Client: What surface does my nanobody cover on this plasmid stabilization system protein from Methanomicrobiaceae?

The target, possibly one domain of the protein: MAFRLSYSSSARHALKKIPREISLRLVSELKSLAEEKDPAFFLKNLHGFDNPPLYSLRIGRYRAVMSVLDDVMIIHVIEIGHRSSVYRRF

The starting nanobody: EVQLVESGGGVVQPGGSLRLSCVASRITFSLYLMAWYRQTPGNQRDWLATINSEGRAKYADSVKGRFTVSRDNAKNTVYLQMNSLRPEDTALYYCRDGGFDYWGQGTLVTVSS

The predicted pose of the binder on its target:
């Protein structure tokens, strides 16, 4: 059963500003993950976030940070690699 | 546009082994999710295994313990090591880009005595 894919306003803004090739690939890979029965299995768990757990997907120098709930994947932040803006938000 | 090419298929006796390869080209960065499927005539493609760019893999119950998926990111290649092959493993084997958009042409594996 597929997950619904939801982008935060921050994530949508970032997709417009990062290189188009990266944004198209990132959207494609996130759609692929949303079709998996257990998307979190394939994602990197971000330490320090347990309620809810946060996960990341990296494409090139960029990563998407997300939560995976029962029926939705919420893309919270898209940023350059190791930046820690997600820790300031959560 | 991603292009996927499978190879390594052939004819093998029951109990034998084969290693399939899937080479991805026309890409500028590592693919994230790659998967192996197989298909017999008149049937849907069956999922076999999925592997992410860091080597984390998941398997269908029918092949768990016999098949191993791996990858070499420097070569943009994904492998399927198939051991203890059975006649029911006879199929056309495909690799798939996790983006849903691309499949290879497939490589035929025939397991017969």
């Amino acid at each position: 059963m597929a997950f619904r894919l939801s982008y935060s306003s921050s994530a949508r803004h970032a997709l417009k500003k990062i290189p188009r090739e990266i944004s198209l690939r990132l959207v494609s890979e996130l759609k692929s993950l949303a079709e998996e029965k257990d998307p979190a299995f394939f994602l990197k768990n971000l330490h320090g976030f347990d309620n809810p757990p946060l996960y990341s997907l990296r494409i090139g120098r960029y990563r998407a940070v997300m939560s995976v709930l029962d029926d939705v994947m919420i893309i919270h932040v898209i940023e350059i690699g190791h930046r820690s803006s997600v820790y300031r938000r959560f | 546009e991603v292009q996927l090419v499978e190879s390594g298929g052939g004819v093998v006796q029951p109990g034998g082994s084969l290693r399939l390869s899937c080479v991805a080209s026309r890409i500028t960065f590592s693919l994230y999710l790659m998967a192996w499927y197989r298909q017999t005539p008149g049937n849907q493609r069956d999922w076999l295994a999925t592997i992410n760019s860091e080597g984390r893999a998941k398997y269908a119950d029918s092949v768990k313990g016999r098949f191993t998926v791996s990858r070499d990111n420097a070569k943009n290649t994904v492998y399927l090591q198939m051991n203890s092959l059975r006649p029911e493993d006879t199929a056309l084997y495909y690799c798939r880009d996790g983006g849903f958009d691309y499949w290879g042409q497939g490589t035929l594996v025939t397991v017969s005595s």

Consultant: It covers a helical face bearing the target's Glu21, Arg25, Glu29 and Ser32, plus neighbouring hydrophobic residues including Leu33, Phe41, Phe42, Leu57 and Ile59. Numbering is sequential along each chain, with no antibody scheme. Every structure and outcome here is computed, and none has been tested experimentally. Each design is compared with the parent sequence, the best so far, and all edits are in the binder.

Client: In CDR1, Leu33 rests against the target's Leu33 and Phe42. In CDR3, Asp97 forms a salt bridge with the target's Arg25, near Glu29. Do leucine 33 to asparagine and aspartate 97 to glutamate impair binding?

Consultant: Yes, predicted binding is severely impaired, and no reliable pose emerges. Asparagine may be too polar for that hydrophobic patch, though the longer acid could also contribute.

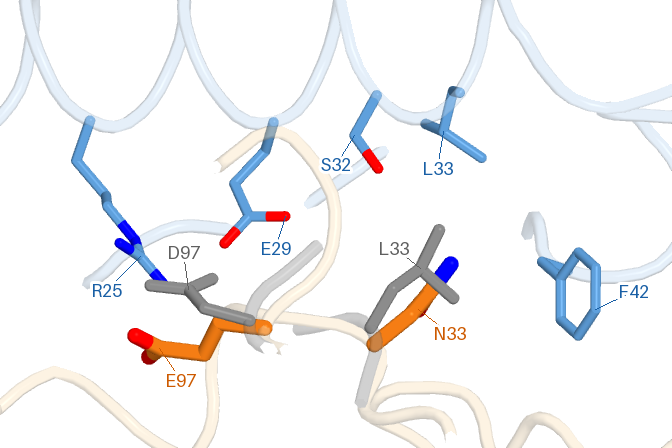
Leucine 33 to asparagine and aspartate 97 to glutamate near target Arg25, Leu33 and Phe42, with old side chains gray, new ones orange and target residues blue. In every panel, a dashed line is a polar contact in that particular model; the text goes by what most predictions agree on, which may be fewer bonds.

Client: Leu31 grazes the target's Arg25, Gly98 hydrogen-bonds to Ser32 through its backbone, and Gly99 brushes Ser28 and Ser32. Leucine 31 to phenylalanine, glycine 98 to valine and glycine 99 to tyrosine: good idea or bad?

Consultant: Bad idea; predicted binding drops sharply. The binder cannot be placed confidently. Added bulk might crowd the helix, but no single edit can be blamed.

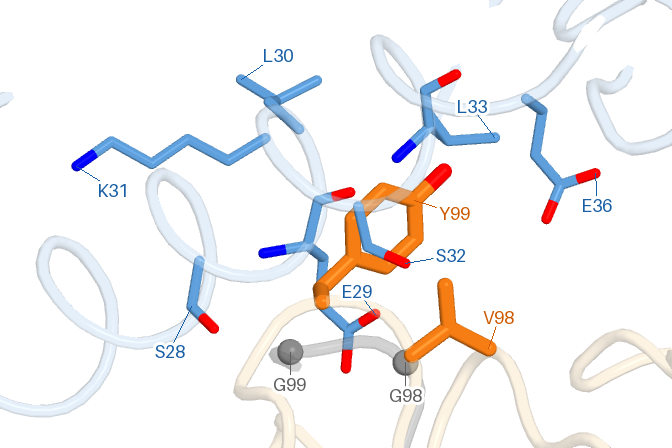
Glycine 98 to valine and glycine 99 to tyrosine, overlaid on the parent pose near target Ser28 and Ser32.

Client: At those same Leu33 and Gly99 contacts, might leucine 33 to phenylalanine with glycine 99 to alanine bind more poorly?

Consultant: Yes, poorer binding is expected, with an uncertain pose. Both edits enlarge a side chain where room may be limited.

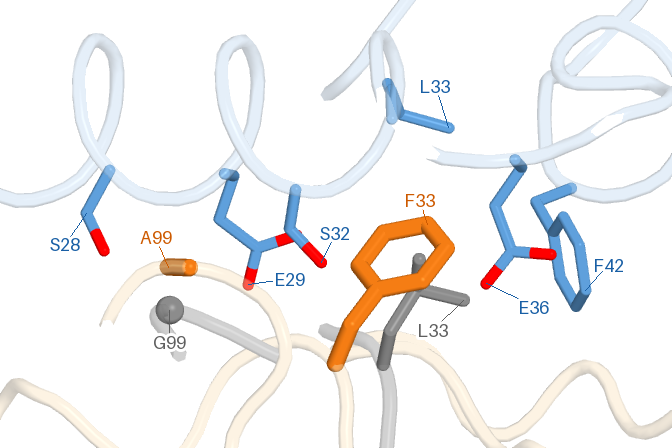
Leucine 33 to phenylalanine and glycine 99 to alanine near target Ser32, Leu33 and Phe42.

Client: Phe29 lies against the target's Glu21, Ile22, Arg25 and Ile59. In CDR2, Arg56 touches Phe41 and hydrogen-bonds to its backbone, while Lys58 pairs with Asp38 and touches Phe41 and Phe42. Do phenylalanine 29 to valine, arginine 56 to phenylalanine and lysine 58 to tryptophan impair binding?

Consultant: Yes, heavily, in the prediction. No convincing complex forms, perhaps because valine fills less space and the aromatics cannot replace the polar contacts of two basic residues.

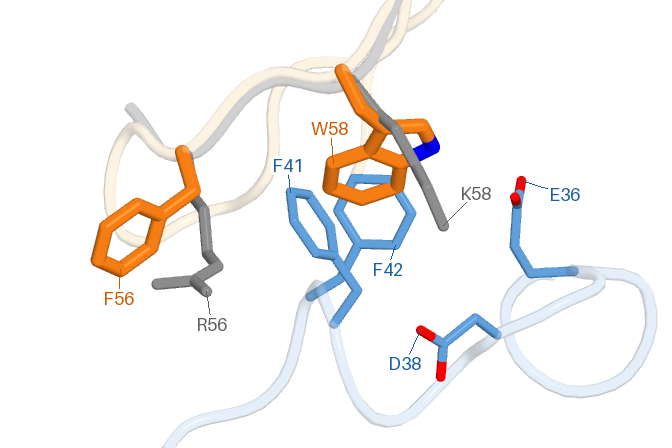
Arginine 56 to phenylalanine and lysine 58 to tryptophan, overlaid on the parent pose near target Asp38, Phe41 and Phe42.

Client: And lysine 58 to isoleucine alone, at that salt bridge: good idea or bad?

Consultant: Bad idea; modelled binding drops and the placement is unclear. Isoleucine is hydrophobic but lacks lysine's reach and charge, which probably matter beside the target's Asp38.

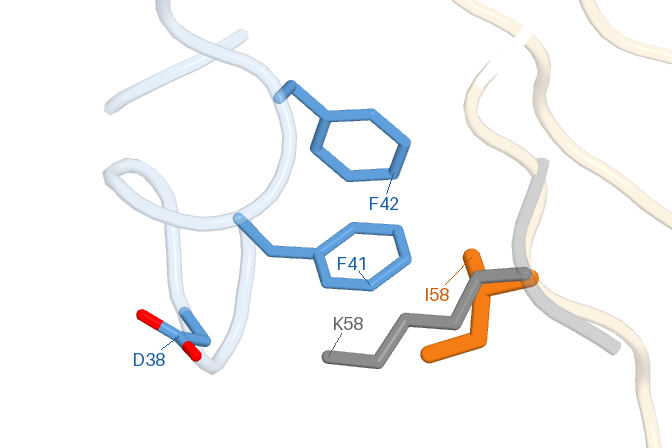
Lysine 58 to isoleucine near target Asp38, Phe41 and Phe42.

Client: Tyr32 contacts the target's Glu29, Leu33 and Leu57 and hydrogen-bonds to Phe42's backbone, whereas Leu31 only skims Arg25. Might leucine 31 to tyrosine with tyrosine 32 to leucine bind more poorly?

Consultant: Yes, weaker binding is expected, without a dependable pose. Losing the well-connected ring at 32 is a plausible cause, although it isn't isolated.

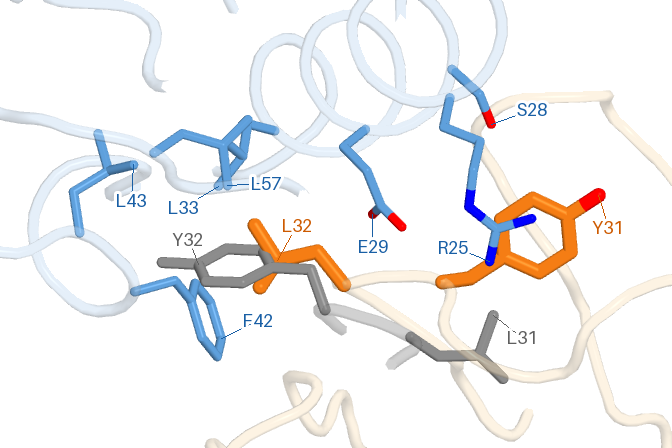
Leucine 31 to tyrosine and tyrosine 32 to leucine near target Arg25, Glu29 and Leu57.

Client: Phe29 reaches the target's Ile22 and Ile59, and Gly99 sits by Ser28 and Ser32. Do phenylalanine 29 to isoleucine and glycine 99 to aspartate impair binding?

Consultant: Yes, the predicted loss is large, and the pose is unresolved. Isoleucine may fit the ring's space poorly, and aspartate could be repelled by the target's Glu29.

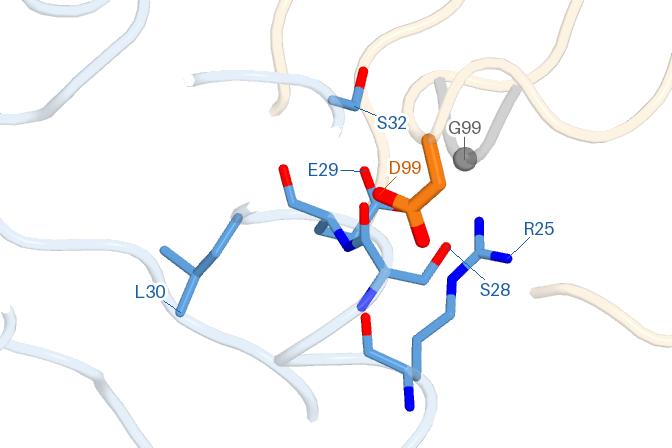
Glycine 99 to aspartate, overlaid on the parent pose near target Ser28, Glu29 and Ser32.

Client: Take both of those CDR1 rings, plus Thr50, which touches the target's Phe42. Phenylalanine 29 to tyrosine, tyrosine 32 to leucine and threonine 50 to isoleucine: good idea or bad?

Consultant: Bad idea; computed binding falls, with no trustworthy pose. Leucine at 32 recurs in a weaker design, but it again has company.

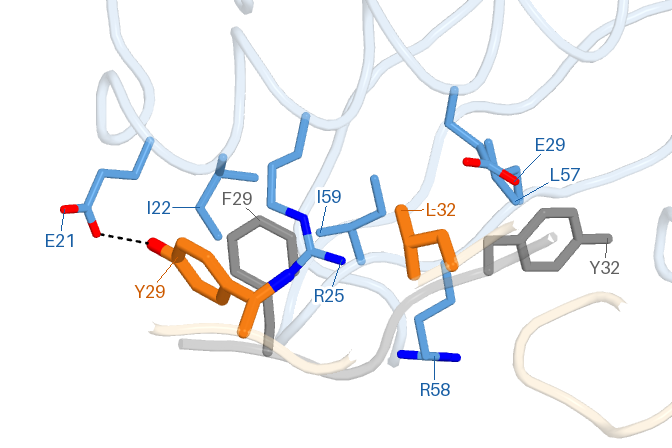
Phenylalanine 29 to tyrosine and tyrosine 32 to leucine near target Glu21, Glu29 and Leu57.

Client: Tyr32 and Leu33 both meet the target's Leu33, and Asp97 pairs with Arg25. Might tyrosine 32 to leucine, leucine 33 to asparagine and aspartate 97 to tryptophan bind more poorly?

Consultant: Yes, much poorer binding is expected. No clear arrangement appears, plausibly because hydrophobic packing and a salt bridge are sacrificed together.

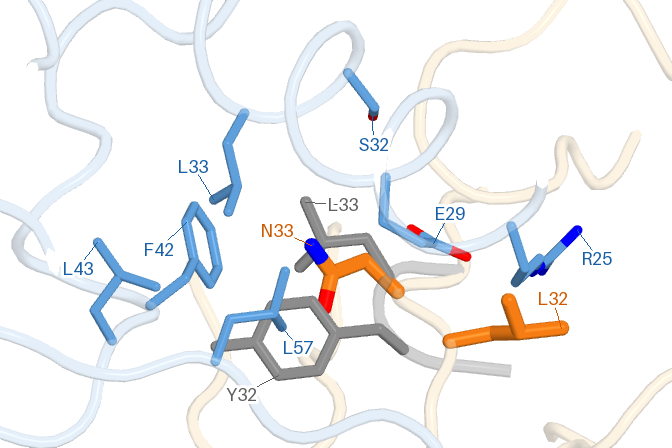
Tyrosine 32 to leucine and leucine 33 to asparagine, overlaid on the parent pose near target Leu33, Phe42 and Leu57.

Client: Gly98 has its backbone hydrogen bond to the target's Ser32. Does glycine 98 to valine alone impair binding?

Consultant: No, it greatly improves predicted binding, and this design becomes the parent sequence. Val98 makes the same bond, so the contacts don't explain the gain; valine may stiffen CDR3. Its earlier failure presumably came from the accompanying edits or the combination.

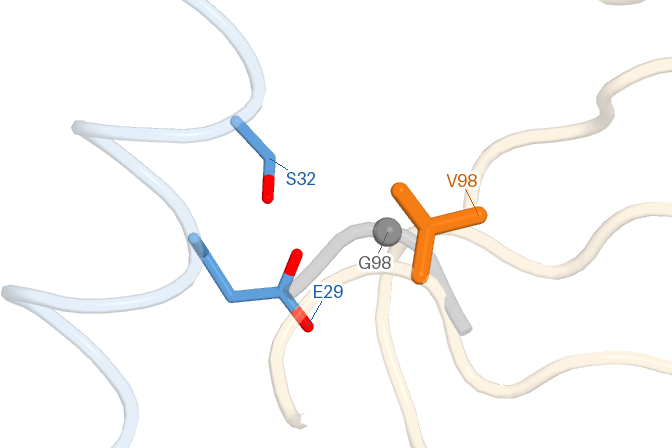
Glycine 98 to valine near target Glu29 and Ser32.

Client: In this parent sequence, Phe100 of CDR3 lies against the target's Leu24, Arg25 and Ser28. Phenylalanine 100 to tyrosine: good idea or bad?

Consultant: Bad idea; predicted binding plunges. Tyr100 hydrogen-bonds to Ser28 but leaves Leu24 and Arg25, and the binder's Phe29 loses the target's Ile22. The new bond apparently cannot repay the lost packing.

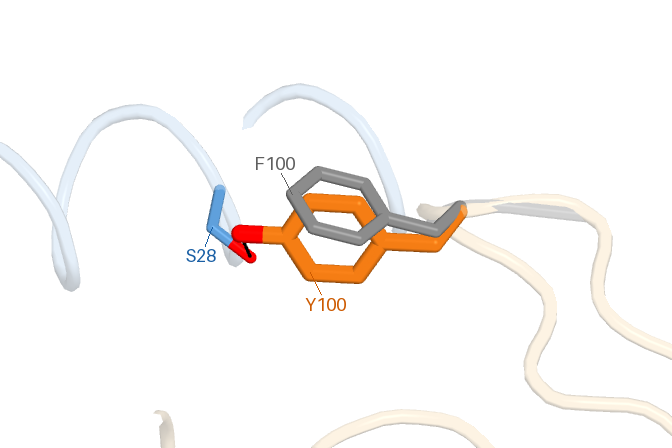
Phenylalanine 100 to tyrosine near target Ser28, with the parent overlaid on the new pose.

Client: Tyr32 bonds to the target's Phe42 backbone, and Phe100 covers Leu24, Arg25 and Ser28. Might tyrosine 32 to phenylalanine with phenylalanine 100 to aspartate bind more poorly?

Consultant: Yes, far poorer binding is expected. Phe32 loses that bond but keeps its packing and adds Phe42. Asp100 gains a salt bridge to Arg25 and a hydrogen bond to Ser28, yet abandons Leu24, and the two Leu33 residues separate. Polar bonds again seem a poor substitute for the ring at 100.

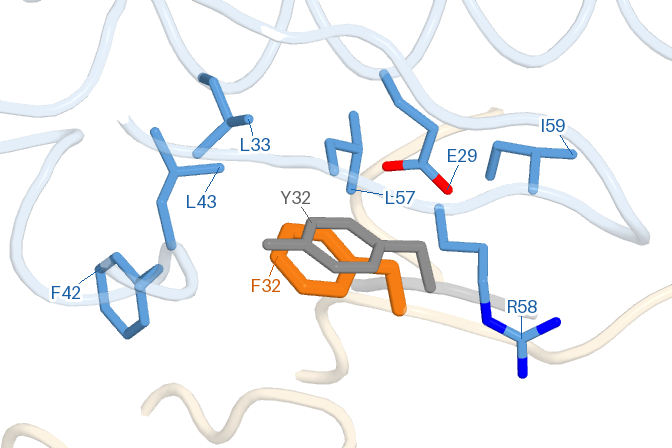
Tyrosine 32 to phenylalanine near target Glu29, Leu33, Phe42 and Leu57.

Client: Asn52 touches the target's Phe42 and hydrogen-bonds to its backbone. Does asparagine 52 to leucine impair binding when combined with phenylalanine 100 to tyrosine, over on the helix?

Consultant: Yes, predicted binding suffers badly and the pose is in doubt. Tyr100 is already costly alone, and leucine's side chain cannot donate that hydrogen bond.

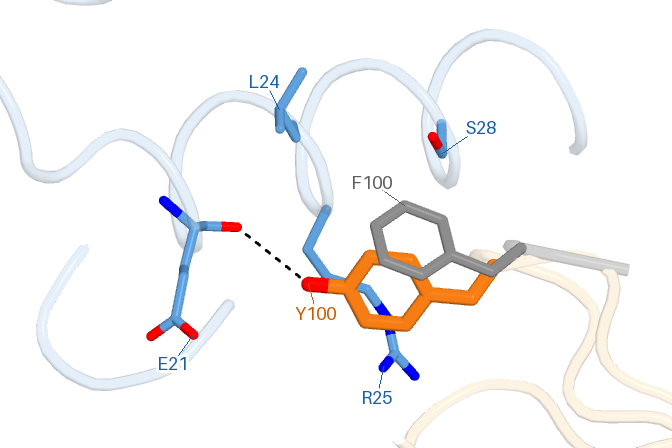
Phenylalanine 100 to tyrosine near target Leu24, Arg25 and Ser28.

Client: Phe29 now touches the target's Gly60 as well as Glu21, Ile22, Arg25 and Ile59. Phenylalanine 29 to leucine: good idea or bad?

Consultant: Bad idea; modelled affinity drops. Leu29 keeps the other partners but misses Gly60, suggesting that a ring fills this site better.

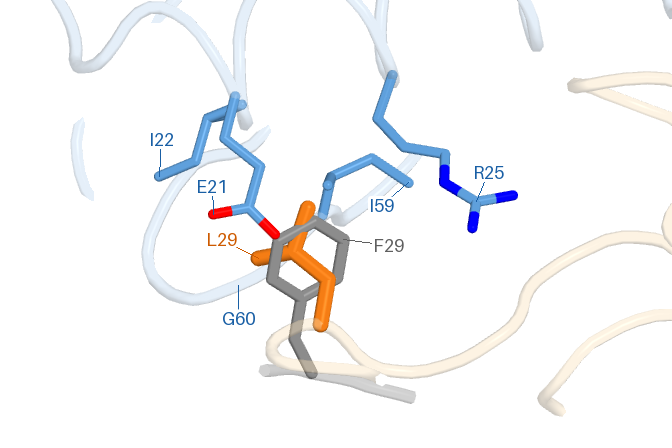
Phenylalanine 29 to leucine near target Ile22, Ile59 and Gly60.

Client: Arg56 bonds to the target's Phe41 backbone, Lys58 now just rests on Phe41 and Phe42, and Asp97 pairs with Arg25. Might arginine 56 to valine, lysine 58 to valine and aspartate 97 to lysine bind more poorly?

Consultant: Yes, a steep decline is expected, with no credible pose. The valines probably fall short of the target's rings, and Lys97 would face Arg25 with like charge.

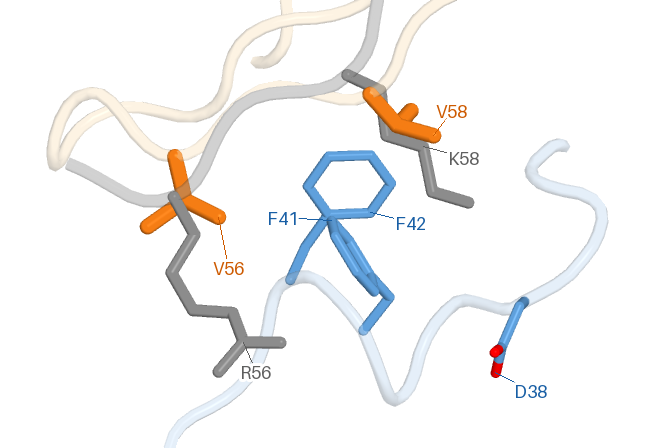
Arginine 56 to valine and lysine 58 to valine near target Asp38, Phe41 and Phe42.

Client: Tyr32 and Asn52 both bond to the target's Phe42 backbone, while Asp101 has no steady contact. Do tyrosine 32 to phenylalanine, asparagine 52 to serine and aspartate 101 to asparagine impair binding?

Consultant: No, predicted binding improves, and all three enter the parent sequence. Phe32 gives up the hydroxyl's bond but adds packing with the target's Phe42 and Leu43, plus a backbone hydrogen bond to Glu29. Ser52 preserves asparagine's contacts, Asn101 still has no steady partner, and the binder's Glu54 now meets the target's Lys44. Better hydrophobic seating may help, but the credit cannot be divided.

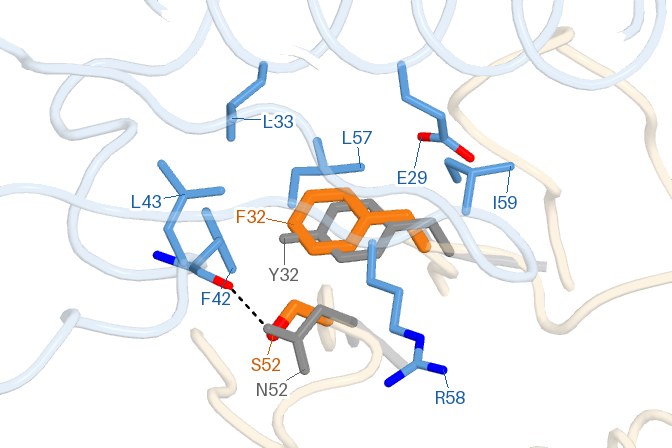
Tyrosine 32 to phenylalanine and asparagine 52 to serine near target Glu29, Phe42 and Leu43.

Client: With Glu54 against the target's Lys44 and Phe100 on Leu24, Arg25 and Ser28, are glutamate 54 to methionine and phenylalanine 100 to tryptophan a good idea or bad?

Consultant: Bad idea; computed binding falls steeply. Met54 adds the target's Leu43, but Trp100 loses Ser28, and the binder's Phe32 loses both Leu43 and its bond to Glu29. Either edit could be unsettling the fit.

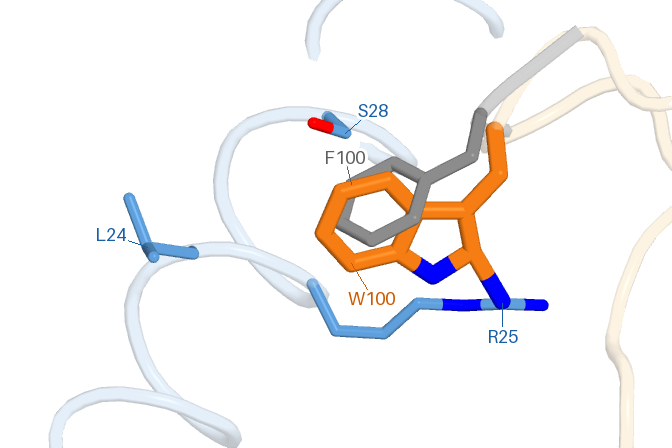
Phenylalanine 100 to tryptophan near target Leu24, Arg25 and Ser28.

Client: Leu33 still sits on the target's Leu33 and Phe42. Might leucine 33 to tryptophan bind more poorly?

Consultant: Yes, much weaker binding is expected. Trp33 hydrogen-bonds to the target's Glu29 and adds Ser32 and Glu36, but the binder shifts. Despite new contacts elsewhere, including a salt bridge from its Arg96 to the target's Glu35, its Thr28 and Phe29 lose Glu21, and Phe29 also loses Ile22. The large ring seems to lever CDR1 out of place.

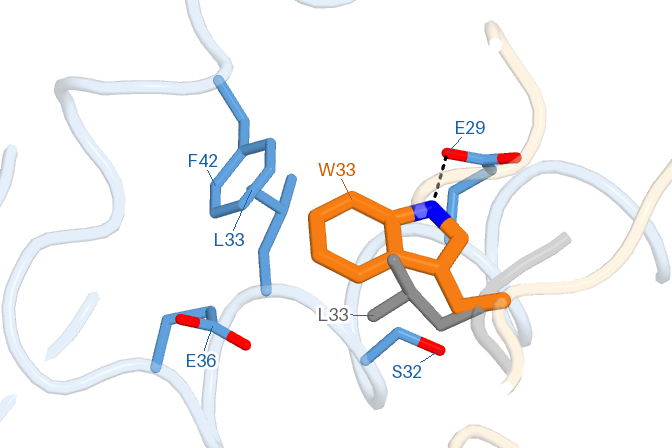
Leucine 33 to tryptophan near target Glu29, Leu33 and Phe42, with the parent overlaid on the new pose.

Client: Phe29 spans the target's Glu21, Ile22, Arg25, Ile59 and Gly60, and Lys58 rests on Phe41 and Phe42. Do phenylalanine 29 to tyrosine and lysine 58 to arginine impair binding?

Consultant: No, predicted binding improves, and both are kept. Tyr29 retains the packing and hydrogen-bonds to Glu21, while the binder's Thr28 loses its bond there. Arg58 stays on both rings and restores the Asp38 salt bridge. The binder's Leu33 also gains Ser32 and a backbone bond to Glu29. Each edit adds a polar contact without surrendering packing, so either may account for the gain.

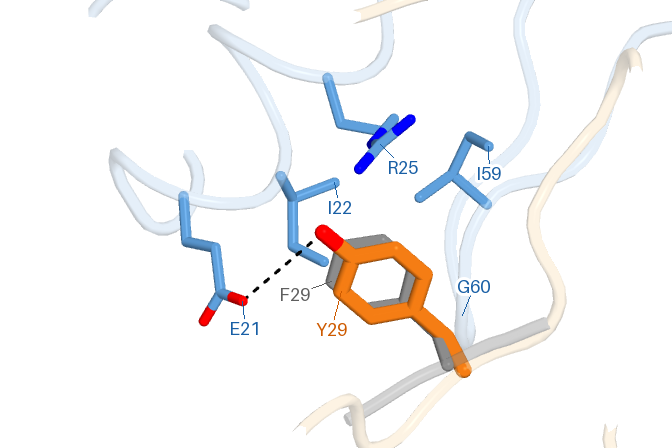
Phenylalanine 29 to tyrosine near target Glu21, Ile22, Ile59 and Gly60.

Client: Which design is best overall?

Consultant: That one, with a confidently modelled interface and far better predicted binding than the start. It carries Tyr29, Phe32, Ser52, Arg58, Val98 and Asn101.

Its sequence: EVQLVESGGGVVQPGGSLRLSCVASRITYSLFLMAWYRQTPGNQRDWLATISSEGRARYADSVKGRFTVSRDNAKNTVYLQMNSLRPEDTALYYCRDVGFNYWGQGTLVTVSS

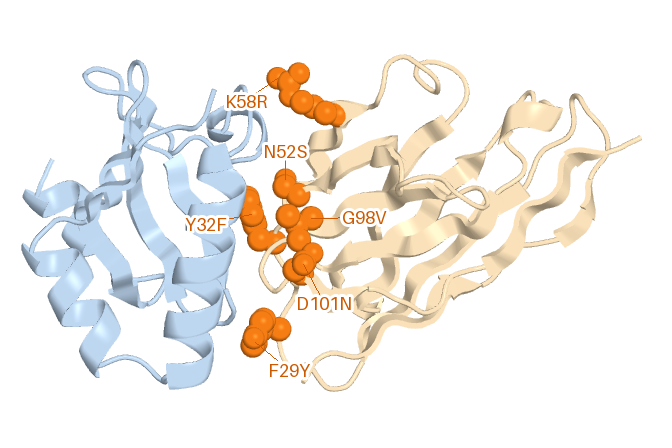
The whole final complex, with the target pale blue, the binder pale orange and side chains that differ from the start as orange spheres.

Client: So what does this target want from a binder?

Consultant: The predictions favor three aromatic anchors: tyrosine at 29 by the target's Glu21 and Ile59, phenylalanine at 32 against Leu33, Phe42 and Leu57, and phenylalanine at 100 on Leu24 and Arg25. They favor leucine at 33, valine at 98, a small hydrogen-bond donor at 52, and long basic residues at 56 and 58 across the target's Phe41 and Phe42, with 58 reaching Asp38. Aspartate 97 facing Arg25 and glycine 99 look worth keeping, although neither is edited alone.

They argue against aliphatic replacements for the rings, tryptophan at 33, isoleucine at 58 and tyrosine at 100. On this surface, new polar bonds appear useful only when the existing packing survives.